The target is a cytochrome c domain-containing protein from environmental samples, and the sequence shown may be just one domain of it. The site is a largely helical surface where hydrophobic residues such as F21, M22 and M30 lie alongside the charged D20, E26 and R36.

Target sequence: MDLKRIQLLFLPFLALGAEDFMSNYEYGQMLYNNPRGISCAKCHGEKGEGKFIGQYYKKDKKLKKIVLQEIHGARINDKTLKQIQDSVSKTHDVMPTYSLTDEETKAIYEYLQKIKNKS

The starting design is a 75-residue minibinder that meets this surface with its first two helices.

Starting sequence: SPAAAQRAKTKRLEATFNAIVRFYNAYHDAGRKDDAAFMLAILQFFLKKQSKEPEFPRDLLAEMQAEVRKLERQQ

Backbone model:
């Protein structure tokens, strides 16, 4: 099977209605937690609500003192599909680049819309 | 009949499982290890789901679990 046909193999999984096997919600959930890289939840929270992920100290020359700098994963459950597509396709600060299709990114987006208001 | 509907559902699930195993093998053989690992994660999720479903045949589940363990050793 050539490499172009490998890329088309995801379409039968989605287009043939494999809902009994894995629902669209479960698919988005799995992708959110395992996007073939560092889990989105690790930095953005279980519901995409944003999360503190680290801190470091740096010298602030204007204040002439050591200040604490915090690193946060942004809230992403309030982003548009386009914003999420743009963010996953480019490395940005500590945000890795992912090899996600538009369909996979849409599944993540739809999962976030469903989970953002759950207790 | 309810028994015939369950057998048809089981056949569809088995066909999908086997298709995902074929996706895994195609990605693995192409050296696309991250894509193969993702196919494996789909299979693992499915098996965890079906382990909680009493109407899914236990002997078929065991066969599928053995197949997934084989793929895990390849990864």
């Amino acid at each position: 099977m050539d490499l172009k046909r490998i890329q088309l193999l995801f379409l039968p999984f989605l287009a043939l209605g494999a809902e009994d096997f894995m629902s669209n919600y479960e698919y988005g959930q799995m992708l959110y937690n395992n996007p073939r890289g560092i889990s989105c939840a690790k930095c953005h929270g279980e519901k995409g609500e944003g999360k503190f992920i680290g801190q470091y100290y740096k010298k602030d020359k204007k204040l002439k003192k050591i200040v604490l700098q915090e690193i946060h994963g942004a809230r992403i459950n309030d982003k548009t599909l386009k914003q999420i597509q743009d963010s996953v396709s480019k490395t940005h600060d500590v945000m890795p680049t992912y090899s996600l299709t538009d369909e996979e990114t849409k599944a993540i987006y739809e999962y976030l819309q469903k989970i953002k208001n759950k207790s | 009949s309810p028994a015939a509907a369950q057998r048809a559902k089981t056949k569809r699930l088995e066909a999908t499982f086997n298709a995902i195993v074929r996706f895994y093998n195609a990605y693995h053989d192409a050296g696309r290890k991250d894509d193969a690992a993702f196919m494996l994660a789909i299979l693992q999720f499915f098996l965890k789901k079906q382990s909680k479903e009493p109407e899914f045949p236990r002997d078929l589940l065991a066969e599928m679990q053995a197949e997934v363990r084989k793929l895990e050793r390849q990864q």

All structures and binding effects described here are computed, and none has been measured. Each variant is compared with the parent sequence, meaning the best design so far, and its substitutions, always in the binder, are kept only if it improves on that parent.

What happens with I42Q/F45M? Predicted binding is greatly reduced. In the parent, both positions lie in the binder's second helix, where I42 rests against target F21, M22 and M30, and F45 against target M22 and E26. The variant has no reliable pose, but a polar amide and the loss of an aromatic ring plausibly suit this oily patch poorly.

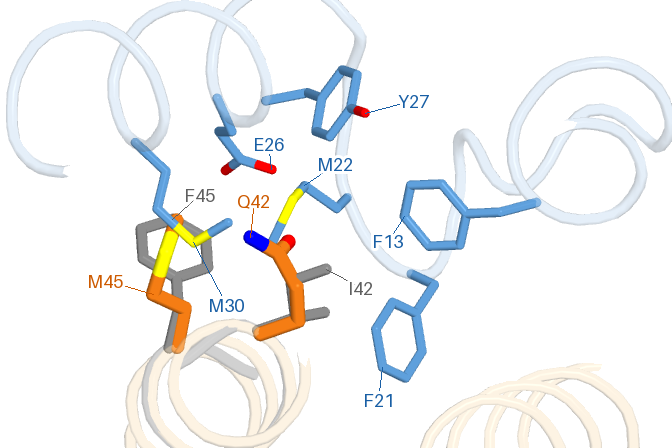
I42Q/F45M laid onto the parent's pose, with old side chains in gray, new ones in orange and target residues, including F21, M22 and M30, in blue. Each close-up shows one of several predicted models, with close polar atoms joined by dashes; a bond that most other predictions lack is treated as absent in the text.

How does I20Y/K49H fare? It is predicted to bind more weakly, and its placement is uncertain. The binder's I20, in the first helix, lies against target F13 and F21, while its K49, in the second, forms a salt bridge with target E26. Tyrosine may be too bulky, and the shorter, mostly neutral histidine is a poor stand-in for lysine.

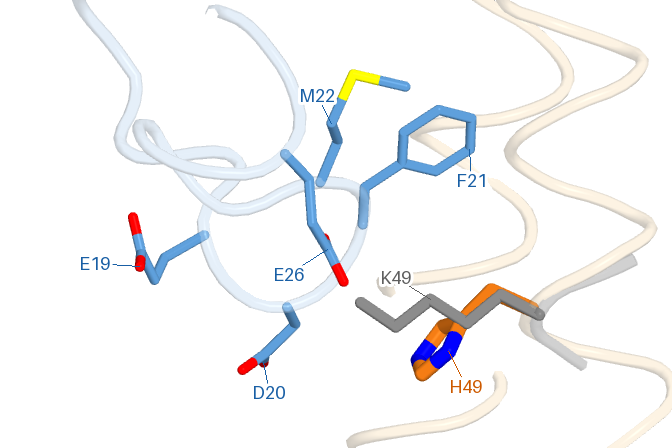
K49H laid onto the parent's pose, near target F21, M22 and E26.

What is the effect of A41I/F45L? The pair is computed to be unfavorable, with no dependable pose. The binder's A41 only grazes target M30 and N34. Isoleucine adds branched bulk there, while leucine removes the ring that covers target M22 and E26, and either could be responsible.

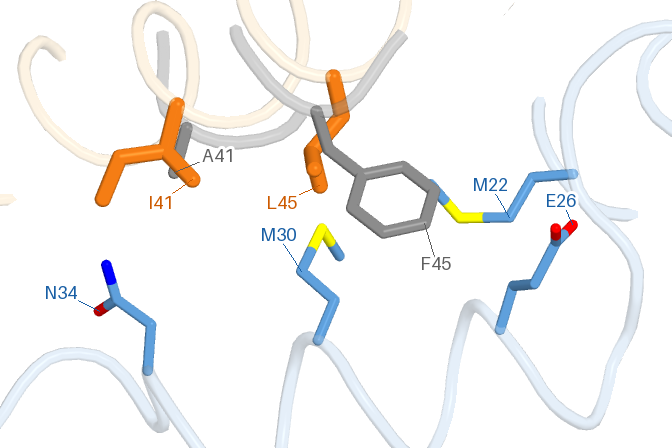
A41I/F45L with target M22, E26, M30 and N34.

And D34Q/I42D? Predicted binding is sharply reduced, and the binder cannot be placed with confidence. Its D34 makes only slight contact with target R36, so the likelier cause is aspartate at position 42, which would bury a charge among target F21, M22 and M30.

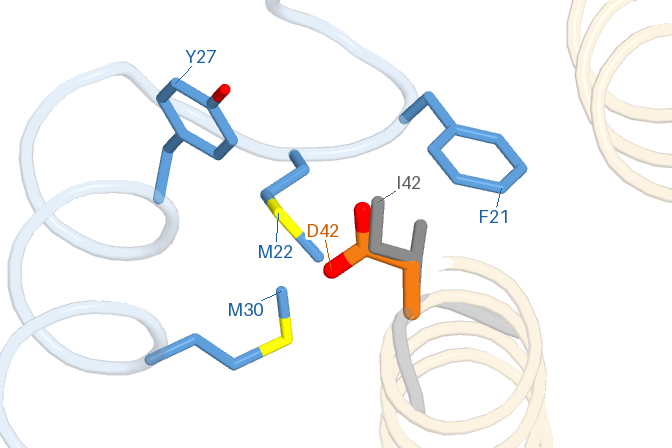
I42D laid onto the parent's pose, beside target F21, M22, Y27 and M30.

What does R12Y/A41E do? Predicted binding is essentially unchanged. The binder's R12 loses its salt bridge with target D20, and the tyrosine merely brushes target F13, G17 and A18. Meanwhile, the new glutamate reaches target M30 and N34, hydrogen bonding to the latter, and binder K49 gains a hydrogen bond to the backbone of target F21. Gains and losses may cancel.

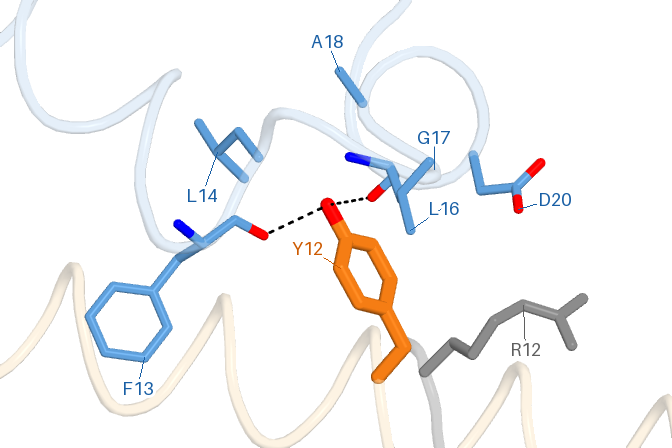
R12Y with target F13, G17, A18 and D20.

What comes of E14Q/I42A? The variant is predicted to bind about as well as the parent. Binder position 14 has no lasting target contact with either side chain. Alanine at 42 only skims target F21, M22 and M30, while binder F45 picks up M30. A small nonpolar residue seems tolerable here, perhaps because its neighbor compensates.

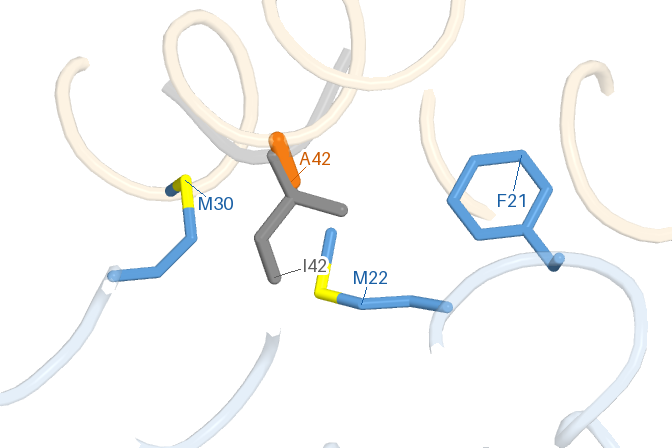
I42A with target F21, M22 and M30.

How does A26Y/Q50M compare? Predicted binding is greatly improved, and this becomes the parent sequence. The binder's A26 grazes target M1 and I6, whereas the tyrosine has no persistent contact. At binder position 50, glutamine has none either, and methionine just reaches target F21.

The pose shifts, bringing binder F45 against target F21 and M30, while binder T16 stops packing on target F21 and binder I42 on target M22. The new side chains' own contacts do not explain the gain, which may come from this reseating.

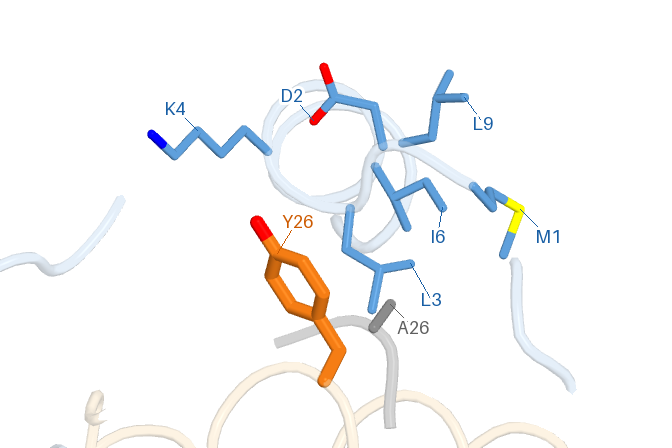
A26Y with target M1, I6 and L9.

What follows from R32K/K49E? Predicted binding is reduced. Binder position 32 sits in a loop and makes no stable target contact before or after. The charge reversal at 49 removes the salt bridge with target E26, and the binder adopts a different pose in which the glutamate pairs with target K42. Repulsion from E26 may disfavor the earlier arrangement.

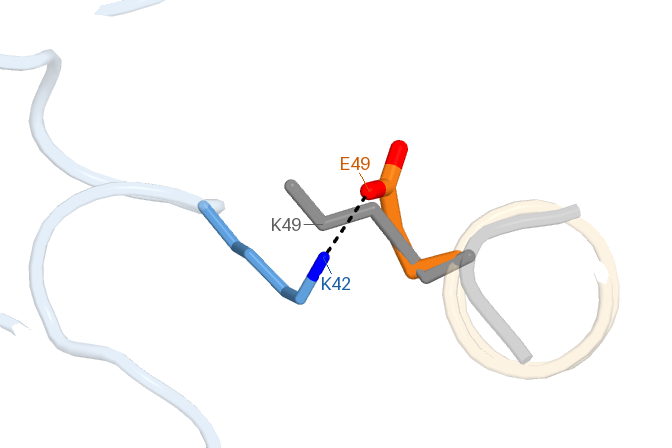
K49E and target K42, with the old binder laid onto the new pose.

What happens with F23R/A41L? The variant is predicted to bind more tightly, and both substitutions join the parent sequence. In the binder's first helix, F23 lies against target L16. Arginine keeps that contact, adds target L9 and hydrogen bonds to the backbone of target L8, L9 and L11. Its long stem suits the leucines, and its tip can donate to carbonyl oxygens.

Leucine at 41 turns a glancing contact into packing on target N34. Binder I20, D35 and F38 also gain packing on target F13, R36 and Y27, respectively. Either substitution, or both, may supply the benefit.

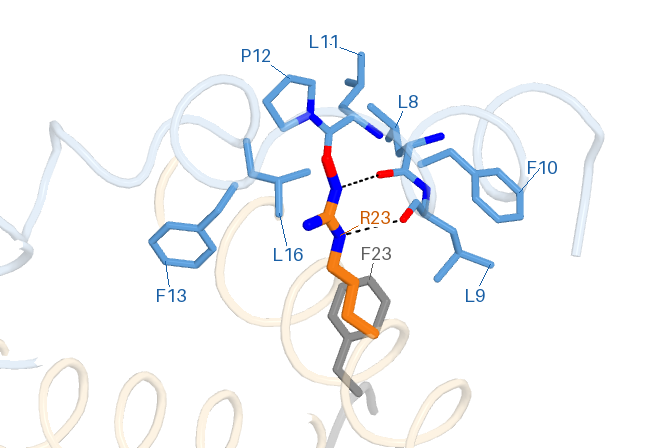
F23R with target L8, L9, L11 and L16.

What is the effect of L41M/I42V? Predicted binding stays about the same. Methionine keeps target N34 and adds M30. The smaller valine retains target F13 and F21 but lets go of M22 and M30, which isoleucine reaches in the current parent. Smaller contacts change elsewhere in both directions, so this looks like an even exchange of nonpolar packing.

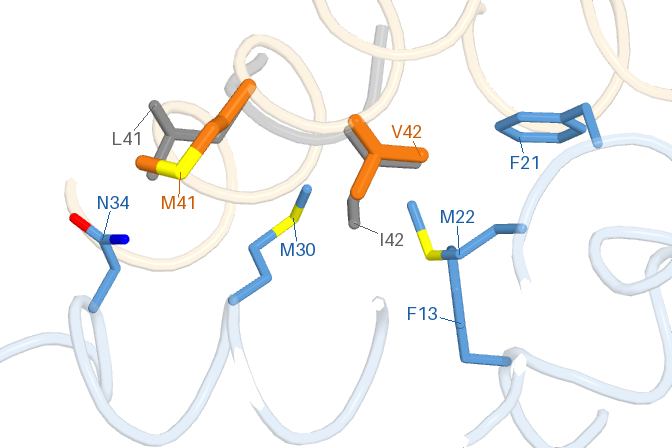
L41M/I42V with target F13, F21, M22, M30 and N34.

How does T16A/L41Y fare? It is computed to be unfavorable. The binder's T16 hydrogen bonds to the backbone of target L16, which the alanine side chain cannot do, though it rests on target G17. Tyrosine at 41 covers target M30 as well as N34. However, binder R23 loses its backbone bond to target L8 and its packing on L9, and binder D34 leaves target R36. The lost hydrogen bonds may outweigh the added surface.

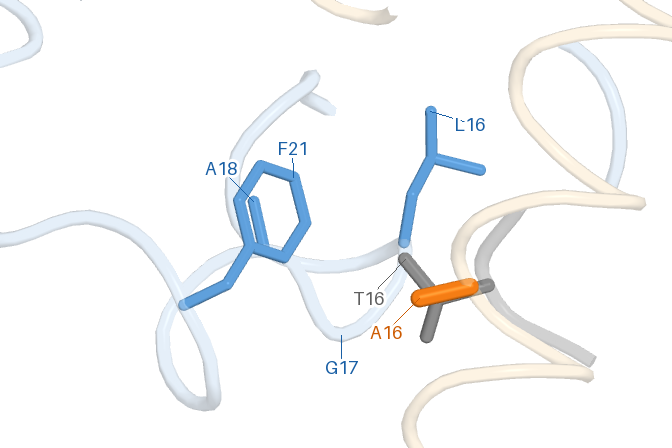
T16A with target L16, G17, A18 and F21.

And R22K/F46M? Predicted binding is effectively unchanged. Lysine, like arginine, leaves a positive charge on the binder close to target R5, so any repulsion remains. Methionine takes over the contact of binder F46 with target F21, suggesting that a ring is not essential there. Binder K49 gains a backbone hydrogen bond to that same target residue, while binder I20 loses its contact with it.

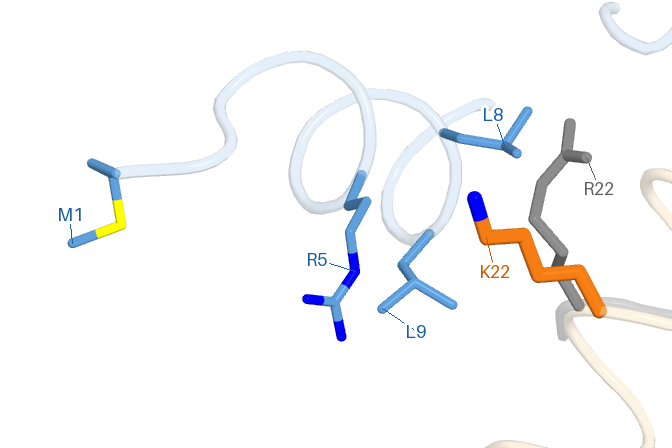
R22K with target M1, R5, L8 and L9.

What does I20K/F45L do? The variant is predicted to bind much more weakly and has no trustworthy pose. Lysine would bring a charge against the rings of target F13 and F21. Leucine is probably too small to replace binder F45, which now spans target F21, M22, E26 and M30.

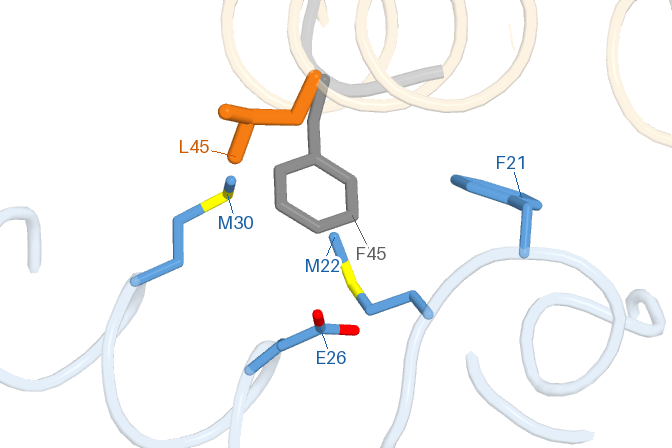
F45L laid onto the parent's pose, among target F21, M22, E26 and M30.

What comes of Y26V/I42Y? The pair is computed to be strongly unfavorable. Valine packs against target R5 and L9, where binder Y26 only brushes L9. Tyrosine at 42 keeps target F13, M22 and M30 but trades F21 for Y27. Although some contacts appear elsewhere, the binder loses the salt bridge from its R12 to target D20, the packing of its L13 on target F21, and the bond from its R23 to the target L9 backbone. An oversized residue at 42 may unsettle the fit, though removing Y26 could also matter.

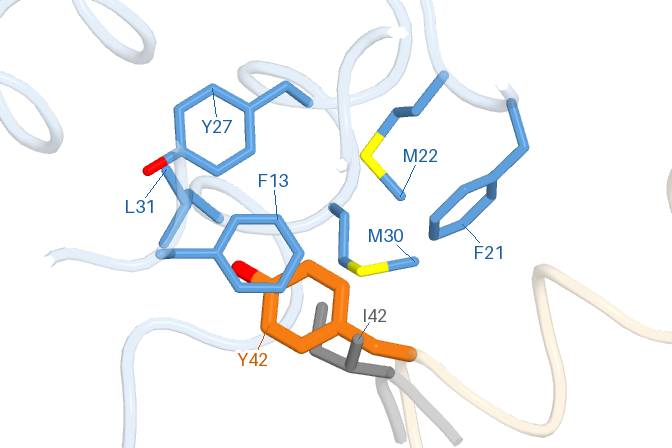
I42Y with target F13, F21, M22, Y27 and M30.

How does D35N/F38Y compare? Predicted binding is greatly reduced. Neutralizing binder D35 removes its salt bridge with target R36, and the asparagine only grazes target S99, T101 and E104. Binder F38 nestles among target Y27, M30, L31, N34 and R36. Tyrosine retains only L31 and R36 of these and reaches target L100 and E104 instead. Its hydroxyl may fit the pocket poorly, compounding the lost charge pair.

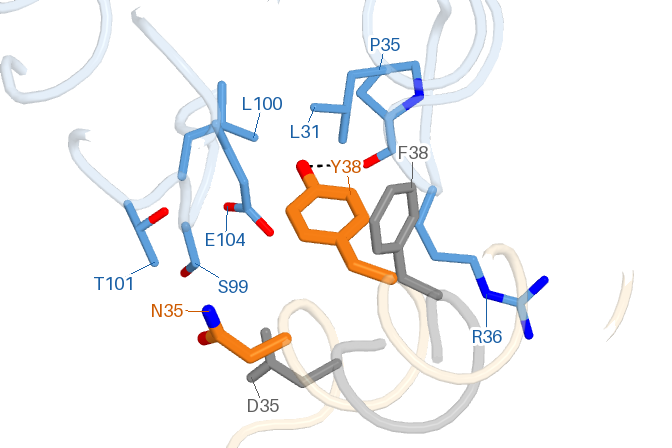
D35N/F38Y with target L31, R36, S99, L100, T101 and E104.

What happens with R23Q/F45L? The variant is predicted to bind more weakly. The shorter glutamine keeps the backbone bond to target L8 and rests on L11, but gives up arginine's other hydrogen bonds and its packing on L9 and L16. Leucine at 45 holds target M22 and M30 but misses F21 and E26. Binder L13 and I20 also lose packing, so both helices appear less well seated.

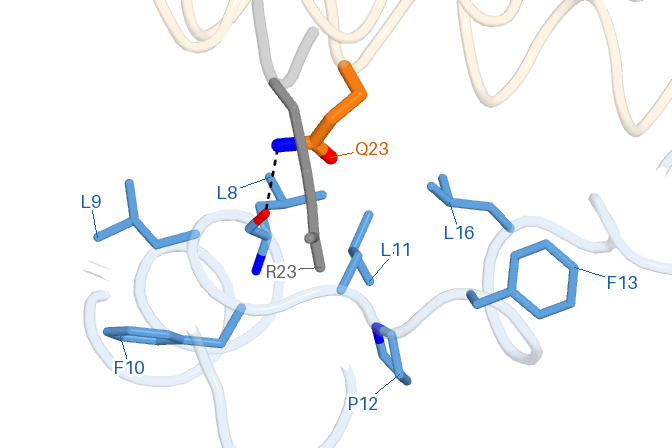
R23Q with target L8, L9, L11 and L16.

The best design overall carries F23R/A26Y/A41L/Q50M. It is predicted to bind much more tightly than the starting design, with a confidently modelled interface.

Final sequence: SPAAAQRAKTKRLEATFNAIVRRYNYYHDAGRKDDAAFMLLILQFFLKKMSKEPEFPRDLLAEMQAEVRKLERQQ

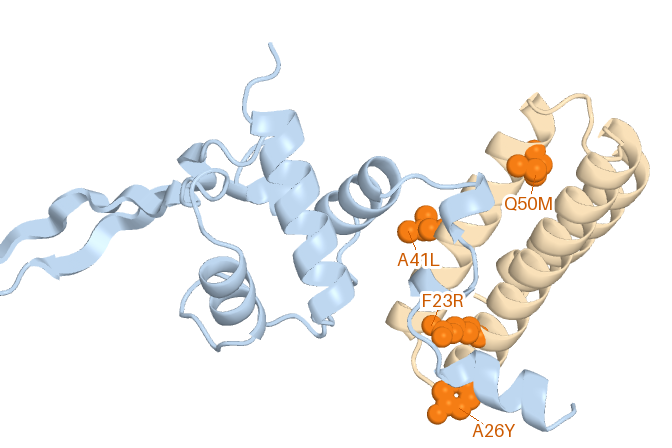
The final complex, with the target in pale blue, the binder in pale orange and the side chains that differ from the start as orange spheres.

For this target, the predictions favor a hydrophobic core of binder I20, F38, I42, F45 and F46 over target F13, F21, M22, Y27, M30 and L31. Position 42 appears to need a small or medium nonpolar side chain, and 46 tolerates methionine. Isoleucine at 20 and phenylalanine at 38 and 45 are best kept, since every variant replacing them has weaker predicted binding, though always with a second substitution present.

Around that core, the predictions favor binder R23 and T16 bonding to the target backbone, D35 opposite target R36, K49 opposite target E26, and leucine or methionine at 41. The binder's R12 salt bridge with target D20 seems more negotiable. Y26 and M50 are favored as a pair despite little direct contact. The changes to avoid are charged, polar or oversized side chains in the core, and the removal or reversal of the charges at binder positions 35 and 49.